# Side-chain recognition between a minibinder and an OmpA-like domain

The target was an OmpA-like domain-containing protein from Alphaproteobacteria.

Target sequence: MAAILKQVSSTIPDDVSWVLRVDGHTDNTPLSGNGPFSDNWQLSQARALAVVKHLIRKQGVEPSHLAANGFGQYQPIRSGREDADLAINRRIELFITPK

Starting minibinder sequence: SDDNLRAIRRILNDGGGRRVEAIFEVDDDDGDRVRRYTAEAFRRGDDAVLRLTDEDGDSIELVARKPHVRALVEIVYRLIQ

Predicted complex (target, then binder):
Amino acid sequence: MAAILKQVSSTIPDDVSWVLRVDGHTDNTPLSGNGPFSDNWQLSQARALAVVKHLIRKQGVEPSHLAANGFGQYQPIRSGREDADLAINRRIELFITPK
Amino acid sequence: SDDNLRAIRRILNDGGGRRVEAIFEVDDDDGDRVRRYTAEAFRRGDDAVLRLTDEDGDSIELVARKPHVRALVEIVYRLIQ
Repeated sequence: MAAILKQVSSTIPDDVSWVLRVDGHTDNTPLSGNGPFSDNWQLSQARALAVVKHLIRKQGVEPSHLAANGFGQYQPIRSGREDADLAINRRIELFITPK
Repeated sequence: SDDNLRAIRRILNDGGGRRVEAIFEVDDDDGDRVRRYTAEAFRRGDDAVLRLTDEDGDSIELVARKPHVRALVEIVYRLIQ
């Protein structure tokens, strides 16, 4: 993932008219309760925040160009429960948008 | 291949056609590891979408609307060369 983030950060023009919105999503698999996150809301937000922190710390992106959101399991793009459906729903979206 | 790159560019810029899938590898972790990605390009309404799925099944979507679709196309060329 770091190589992808490097290409994103190096390719967007230095222009105050954009925000890179980082949206975290999970599939609908319940968490076991044995990990550091209590639910898919927390997991999705933590994934988005980790991407934002990487962009700031490793790529030097100005924080004013970044936003992080967690959507939990509740914005799926597939409705099934096959492994391929879960994998597609379990995702990070990087949305290049105007401010 | 170059044909896949050109098809991805056309889909991201103009839409139309079917989704295109390409497999590529990138050096990750400062050159310590080569990771394999499947790239899919498509339009979702006004959004141009590049979905990158790694070999563990985790995906990242890069999403842009005009005028930022050009940046998305350039990212594809830099990743897949």

All structures and binding effects were predicted from computer models of the interface rather than measured.

## 1. Asp47Glu and Glu74Lys

The Asp47Glu/Glu74Lys variant was predicted to bind about as well as the parent sequence, initially the starting design, and was not kept. Binder residue 74 rested against target Thr11 with either charge, suggesting that charge mattered little there. Glu47 only grazed target Phe95, against which the aspartate had packed.

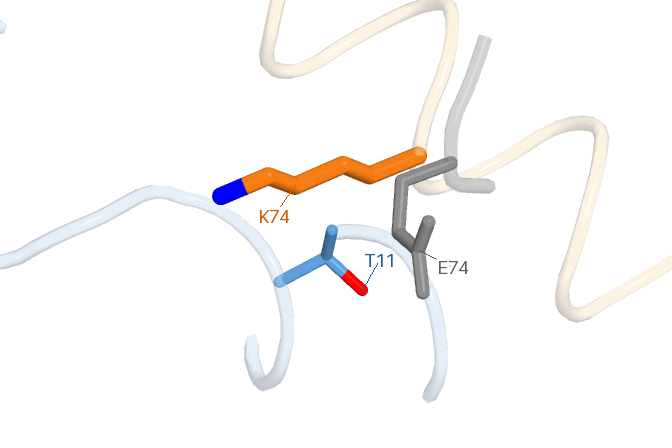
Glu74Lys beside target Thr11, with the old side chain gray, the new one orange and target residues blue. Here and below, any dashes link polar atoms that lie close in one sampled model; the text counts only contacts that most of the models share.

## 2. Arg19Glu and Ile60Val

One would have expected the Arg19Glu/Ile60Val variant to bind about as tightly as the parent sequence, which stayed in place. The binder's loop residue 19 had no stable target contact as glutamate. In its fourth strand, the smaller Val60 still reached target Ile4, Ile92 and Leu94, preserving the hydrophobic packing.

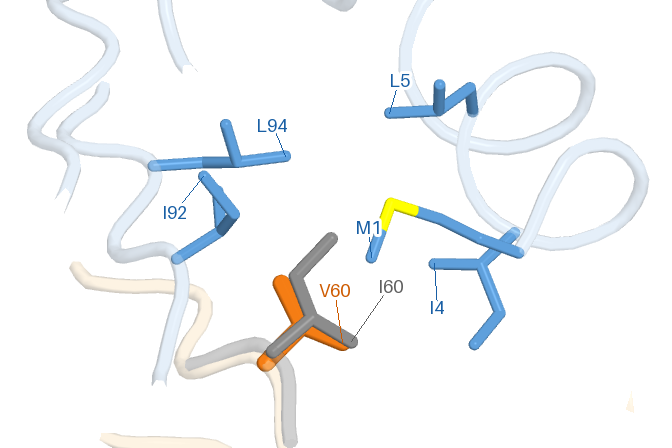
Ile60Val among target Met1, Ile4, Leu5, Ile92 and Leu94.

## 3. Tyr37Val and Ala64Val

The model indicated that Tyr37Val with Ala64Val greatly weakened the interface, and the pair was dropped. No reliable binding arrangement emerged. Binder Tyr37 had hydrogen-bonded to the target's Met1 backbone and packed against its Ile4, so a short valine may have forfeited both interactions. Added bulk at binder position 64, near target Ile96, could also have interfered.

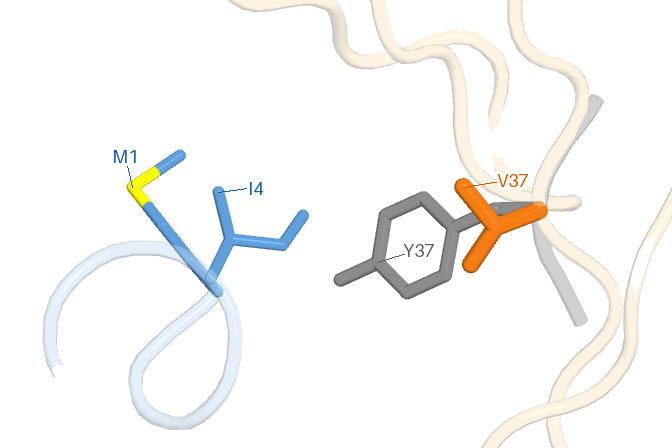
Tyr37Val near target Met1 and Ile4, superimposed on the parent complex.

## 4. Arg44Val and Ile75Met

Relative to the parent sequence, Arg44Val with Ile75Met weakened the predicted association and was discarded. Valine removed the salt bridge from binder position 44 to target Glu93. Met75, in the binder's second helix, still touched target Gln7, Val8 and Thr11, although its flexible chain may have fitted less snugly than isoleucine.

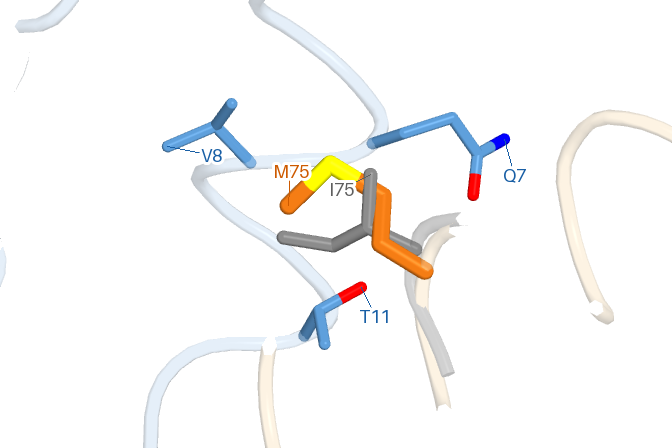
Ile75Met against target Gln7, Val8 and Thr11.

## 5. Asp56Trp, Leu62Tyr and Leu79Tyr

The Asp56Trp/Leu62Tyr/Leu79Tyr variant was predicted to bind far less tightly than the parent sequence and was set aside. Its placement on the target was uncertain. Binder Leu62 had nestled against target Ile4, Val8 and Leu94, and binder Leu79 against target Ile4 and Gln7, so tyrosines may have overcrowded these sites. Binder Asp56 had offered no consistent contact to lose.

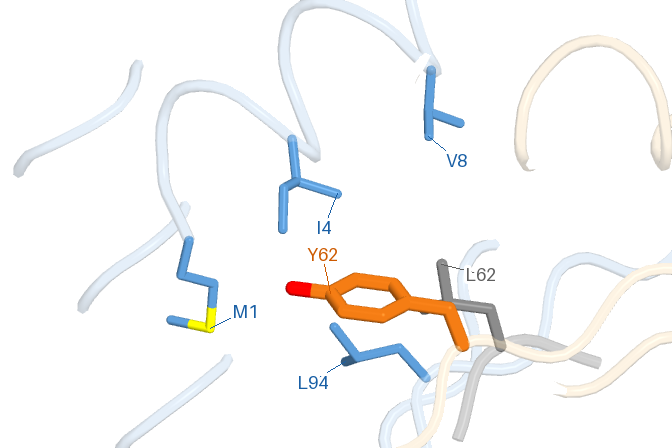
Leu62Tyr among target Met1, Ile4, Val8 and Leu94.

## 6. Asp47Glu and Asp56Gln

One would have expected essentially unchanged binding from Asp47Glu with Asp56Gln, so the parent sequence remained. Binder Glu47 again skimmed target Phe95, while Gln56 in a binder loop just reached target Arg90. Both positions appeared peripheral.

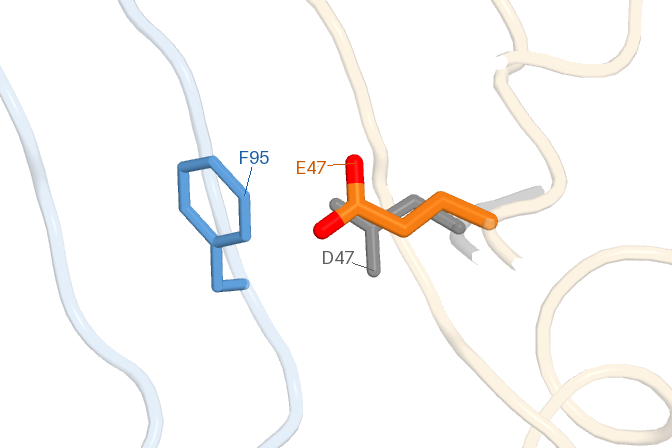
Asp47Glu beside target Phe95.

## 7. Arg44Lys and Asp56Ala

According to the model, Arg44Lys with Asp56Ala left the interface about as strong, and neither was adopted. Binder Lys44 lost the salt bridge to target Glu93 and merely brushed target Ile77, while binder Ala56 lightly touched target Arg90. The bridge therefore seemed dispensable, casting doubt on it as the explanation for variant 4.

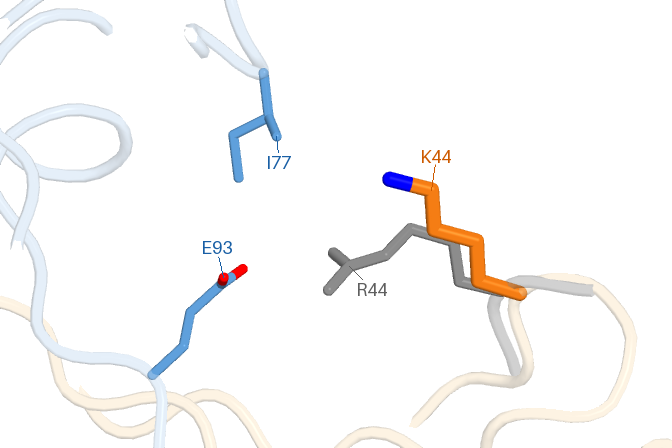
Arg44Lys near target Ile77 and Glu93.

## 8. His68Phe and Ala71Thr

Relative to the parent sequence, His68Phe with Ala71Thr greatly strengthened the predicted association, and this variant became the new parent.

Both mutations lay in the binder's second helix. His68 had contacted target Ile96 and Pro98, whereas phenylalanine also reached Val16, Trp18 and Thr97, a largely nonpolar patch suited to a hydrophobic ring. Thr71 packed against target Thr11 and Ile12, where alanine had scarcely reached Thr11. Elsewhere, binder Arg51 gained contact with target Ile88. Broader packing probably explained the gain, though neither mutation was tested alone.

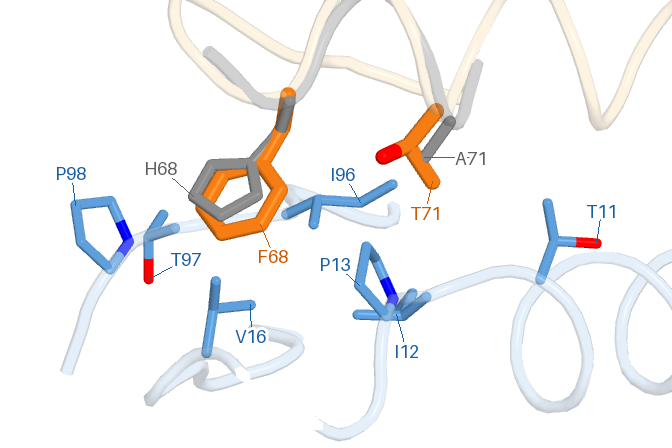
His68Phe and Ala71Thr with target Thr11, Ile12, Pro13, Val16, Ile96, Thr97 and Pro98.

## 9. Asp28Phe and Asp47Asn

The Asp28Phe/Asp47Asn variant was predicted to bind less tightly than the new parent sequence and was not retained. Binder loop residue Asp28 had hydrogen-bonded to the backbone of target Met1 and Ala3, capping the start of a helix. Phenylalanine could not accept those bonds and hardly touched Met1, a plausible cause of the decline. Binder residue 47 remained marginal beside target Phe95.

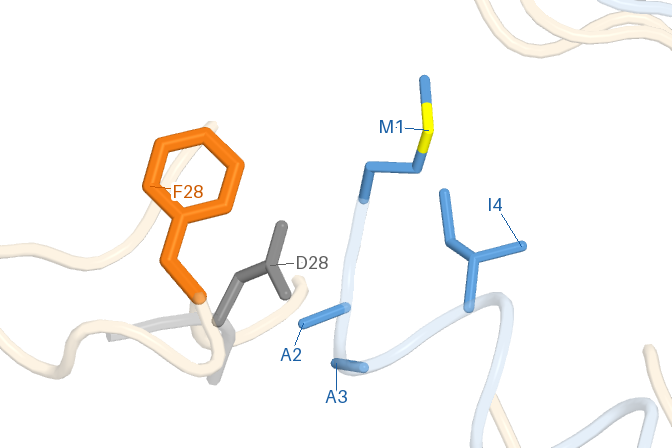
Asp28Phe beside target Met1, Ala2, Ala3 and Ile4.

## 10. Asp27Glu, Tyr37Trp and Glu61Phe

One would have expected the Asp27Glu/Tyr37Trp/Glu61Phe variant to bind more tightly than the parent sequence, which it replaced.

Binder Glu61 had faced the like-charged target Glu93. Phenylalanine removed that likely repulsion and spread across target Ile77, Ile88, Arg91 and Glu93, keeping the strand-pairing backbone hydrogen bonds to Ile92 and Leu94. Binder Trp37 traded a hydrogen bond for packing against target Met1 and kept its contact with Ile4. Binder residue 27 still only grazed target Ala3. Position 61 offered the clearest rationale, but its contribution was not isolated.

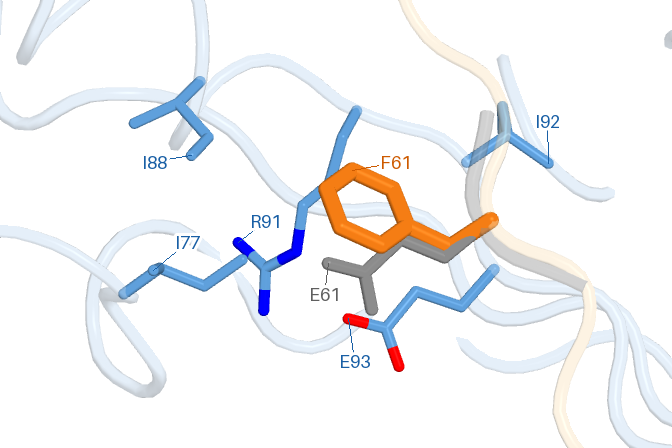
Glu61Phe with target Ile77, Ile88, Arg91, Ile92 and Glu93.

## 11. Leu52Val and Phe61Tyr

The model indicated that Leu52Val with Phe61Tyr weakened the interface, so the parent sequence stood. Binder Val52 still met target Ile4, but binder Tyr61 and Arg51 both lacked the earlier packing against target Ile88. The added hydroxyl may have displaced the ring, although the shorter valine could also have contributed.

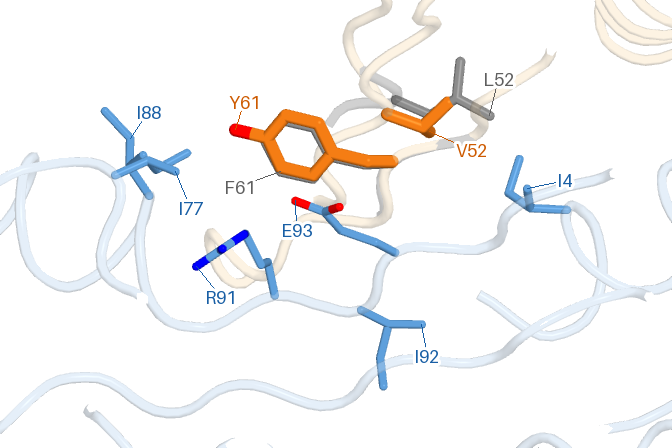
Phe61Tyr and Leu52Val with target Ile4, Ile77, Ile88, Arg91, Ile92 and Glu93.

## 12. Asp47Glu and Val63Ile

Relative to the parent sequence, Asp47Glu with Val63Ile strengthened the predicted association, and both were carried forward. Binder Ile63 kept the backbone bonds to target Leu94 and Ile96 and extended its packing from Phe95 to Glu93. Binder Glu47 stayed barely in reach of target Phe95 and had appeared in two neutral variants, making isoleucine the likelier contributor. The gain came despite losing binder Arg44's salt bridge.

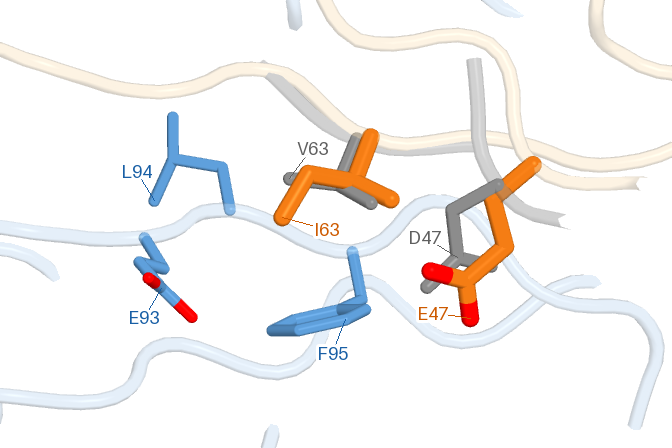
Val63Ile and Asp47Glu beside target Glu93, Leu94 and Phe95.

## 13. Glu74Asp and Ile75Lys

The Glu74Asp/Ile75Lys variant was predicted to bind far less tightly than the parent sequence and was discarded. Binder Lys75 formed a salt bridge with target Asp14 and a hydrogen bond to the Ile12 backbone, but abandoned Gln7 and Val8. Binder Asp74 and Thr71 both lost target Thr11. The binder seemed to have shifted, with new polar contacts compensating poorly for lost packing.

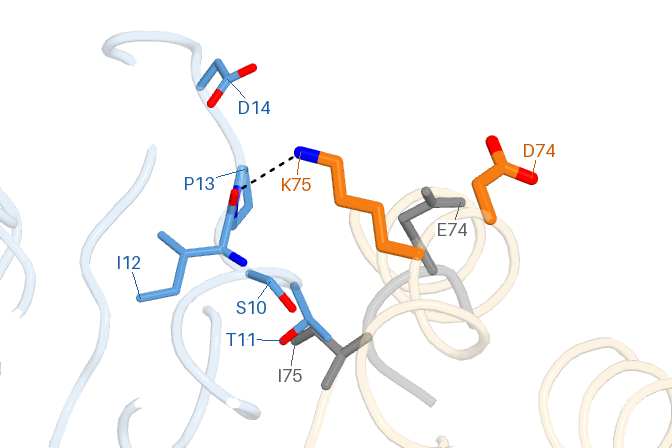
Ile75Lys and Glu74Asp near target Ser10 through Asp14, with the parent binder superimposed on the new pose.

## 14. Ser59Trp, Phe61Trp and Phe68Ile

One would have expected much weaker binding from the Ser59Trp/Phe61Trp/Phe68Ile variant, which did not replace the parent sequence. Binder Trp59 gained packing against target Ala87, Ile88 and Arg91, but Trp61 lost Ile88. Binder Ile68 retained only target Ile96 and Pro98, giving up Pro13, Val16, Trp18 and Thr97. These losses probably outweighed the added surface.

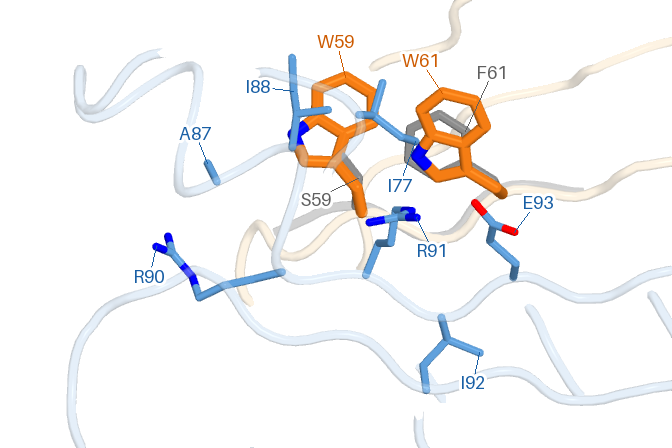
Phe61Trp and Ser59Trp with target Ile77, Ala87, Ile88 and Arg90 through Glu93.

## 15. Leu62Glu and Arg78Gln

According to the model, Leu62Glu with Arg78Gln severely weakened the interface, and both were dropped. No dependable complex was obtained. Binder Leu62 had lain against target Val8 and Leu94, where burying a carboxylate would probably be costly. Binder Arg78's packing against target Gln7 and Thr11, and its hydrogen bond to the latter, may also have suffered.

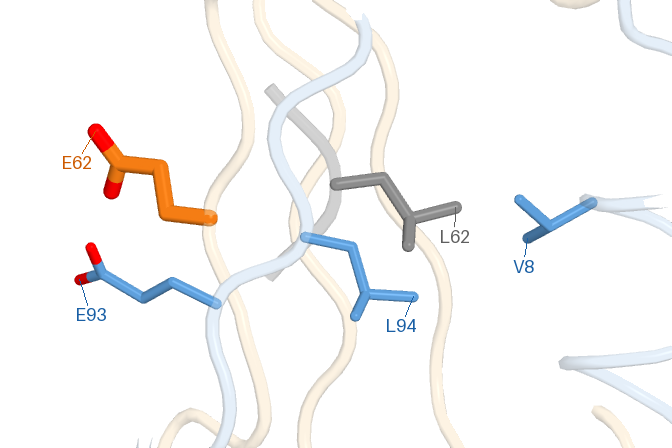
Leu62Glu near target Val8, Glu93 and Leu94, superimposed on the parent complex.

## 16. Phe61Leu and Phe68Asn

Relative to the parent sequence, Phe61Leu with Phe68Asn weakened the predicted association and was not kept. Binder Leu61 no longer reached target Ile77 or Ile88. Binder Asn68 hydrogen-bonded to the target's Ile96 backbone but lost the rest of the surrounding patch. Both smaller side chains apparently covered too little surface.

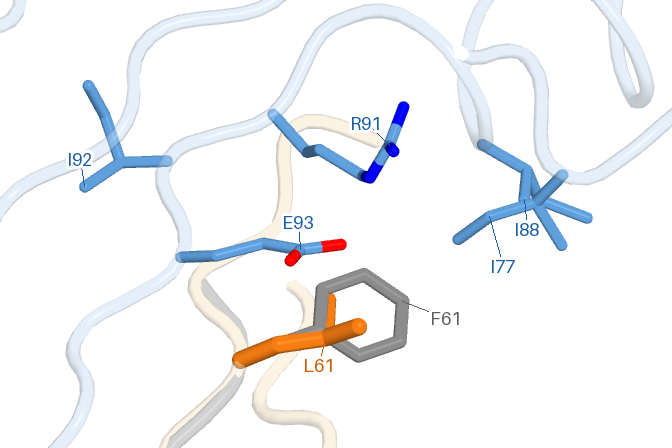
Phe61Leu with target Ile77, Ile88, Arg91, Ile92 and Glu93.

## What the target favored

Variant 12 was the best overall, with far stronger predicted binding than the starting design and a confidently modelled interface. It carried Asp27Glu, Tyr37Trp, Asp47Glu, Glu61Phe, Val63Ile, His68Phe and Ala71Thr.

Final sequence: SDDNLRAIRRILNDGGGRRVEAIFEVEDDDGDRVRRWTAEAFRRGDEAVLRLTDEDGDSIFLIARKPFVRTLVEIVYRLIQ

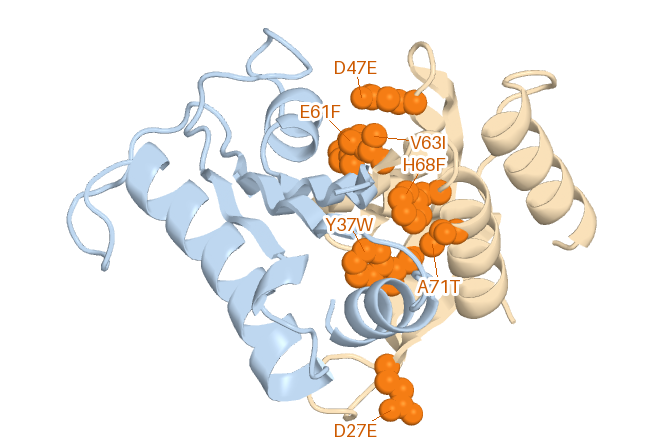
The final complex, with the target pale blue, the binder pale orange and side chains differing from the start as orange spheres.

The predictions favored a binder strand paired with the target's Ile92 to Ile96 backbone and lined with hydrophobic side chains: isoleucine or valine at 60, phenylalanine at 61 reaching target Ile77 and Ile88, leucine at 62 and isoleucine at 63. In the binder's second helix, they favored Phe68 on the patch around target Val16, Trp18 and Pro98, with Thr71 and Ile75 against the target's first helix. At that helix's start, they favored an aromatic binder residue 37 and a loop aspartate bonding to the exposed backbone.

Binder positions 19, 47 and 56 appeared tolerant of the polar or small replacements tried, and the Arg44 salt bridge seemed optional. Although mutations were always tested in combination, the predictions argued against bulk or charge at 62, lysine at 75, and replacing either phenylalanine at 61 or 68.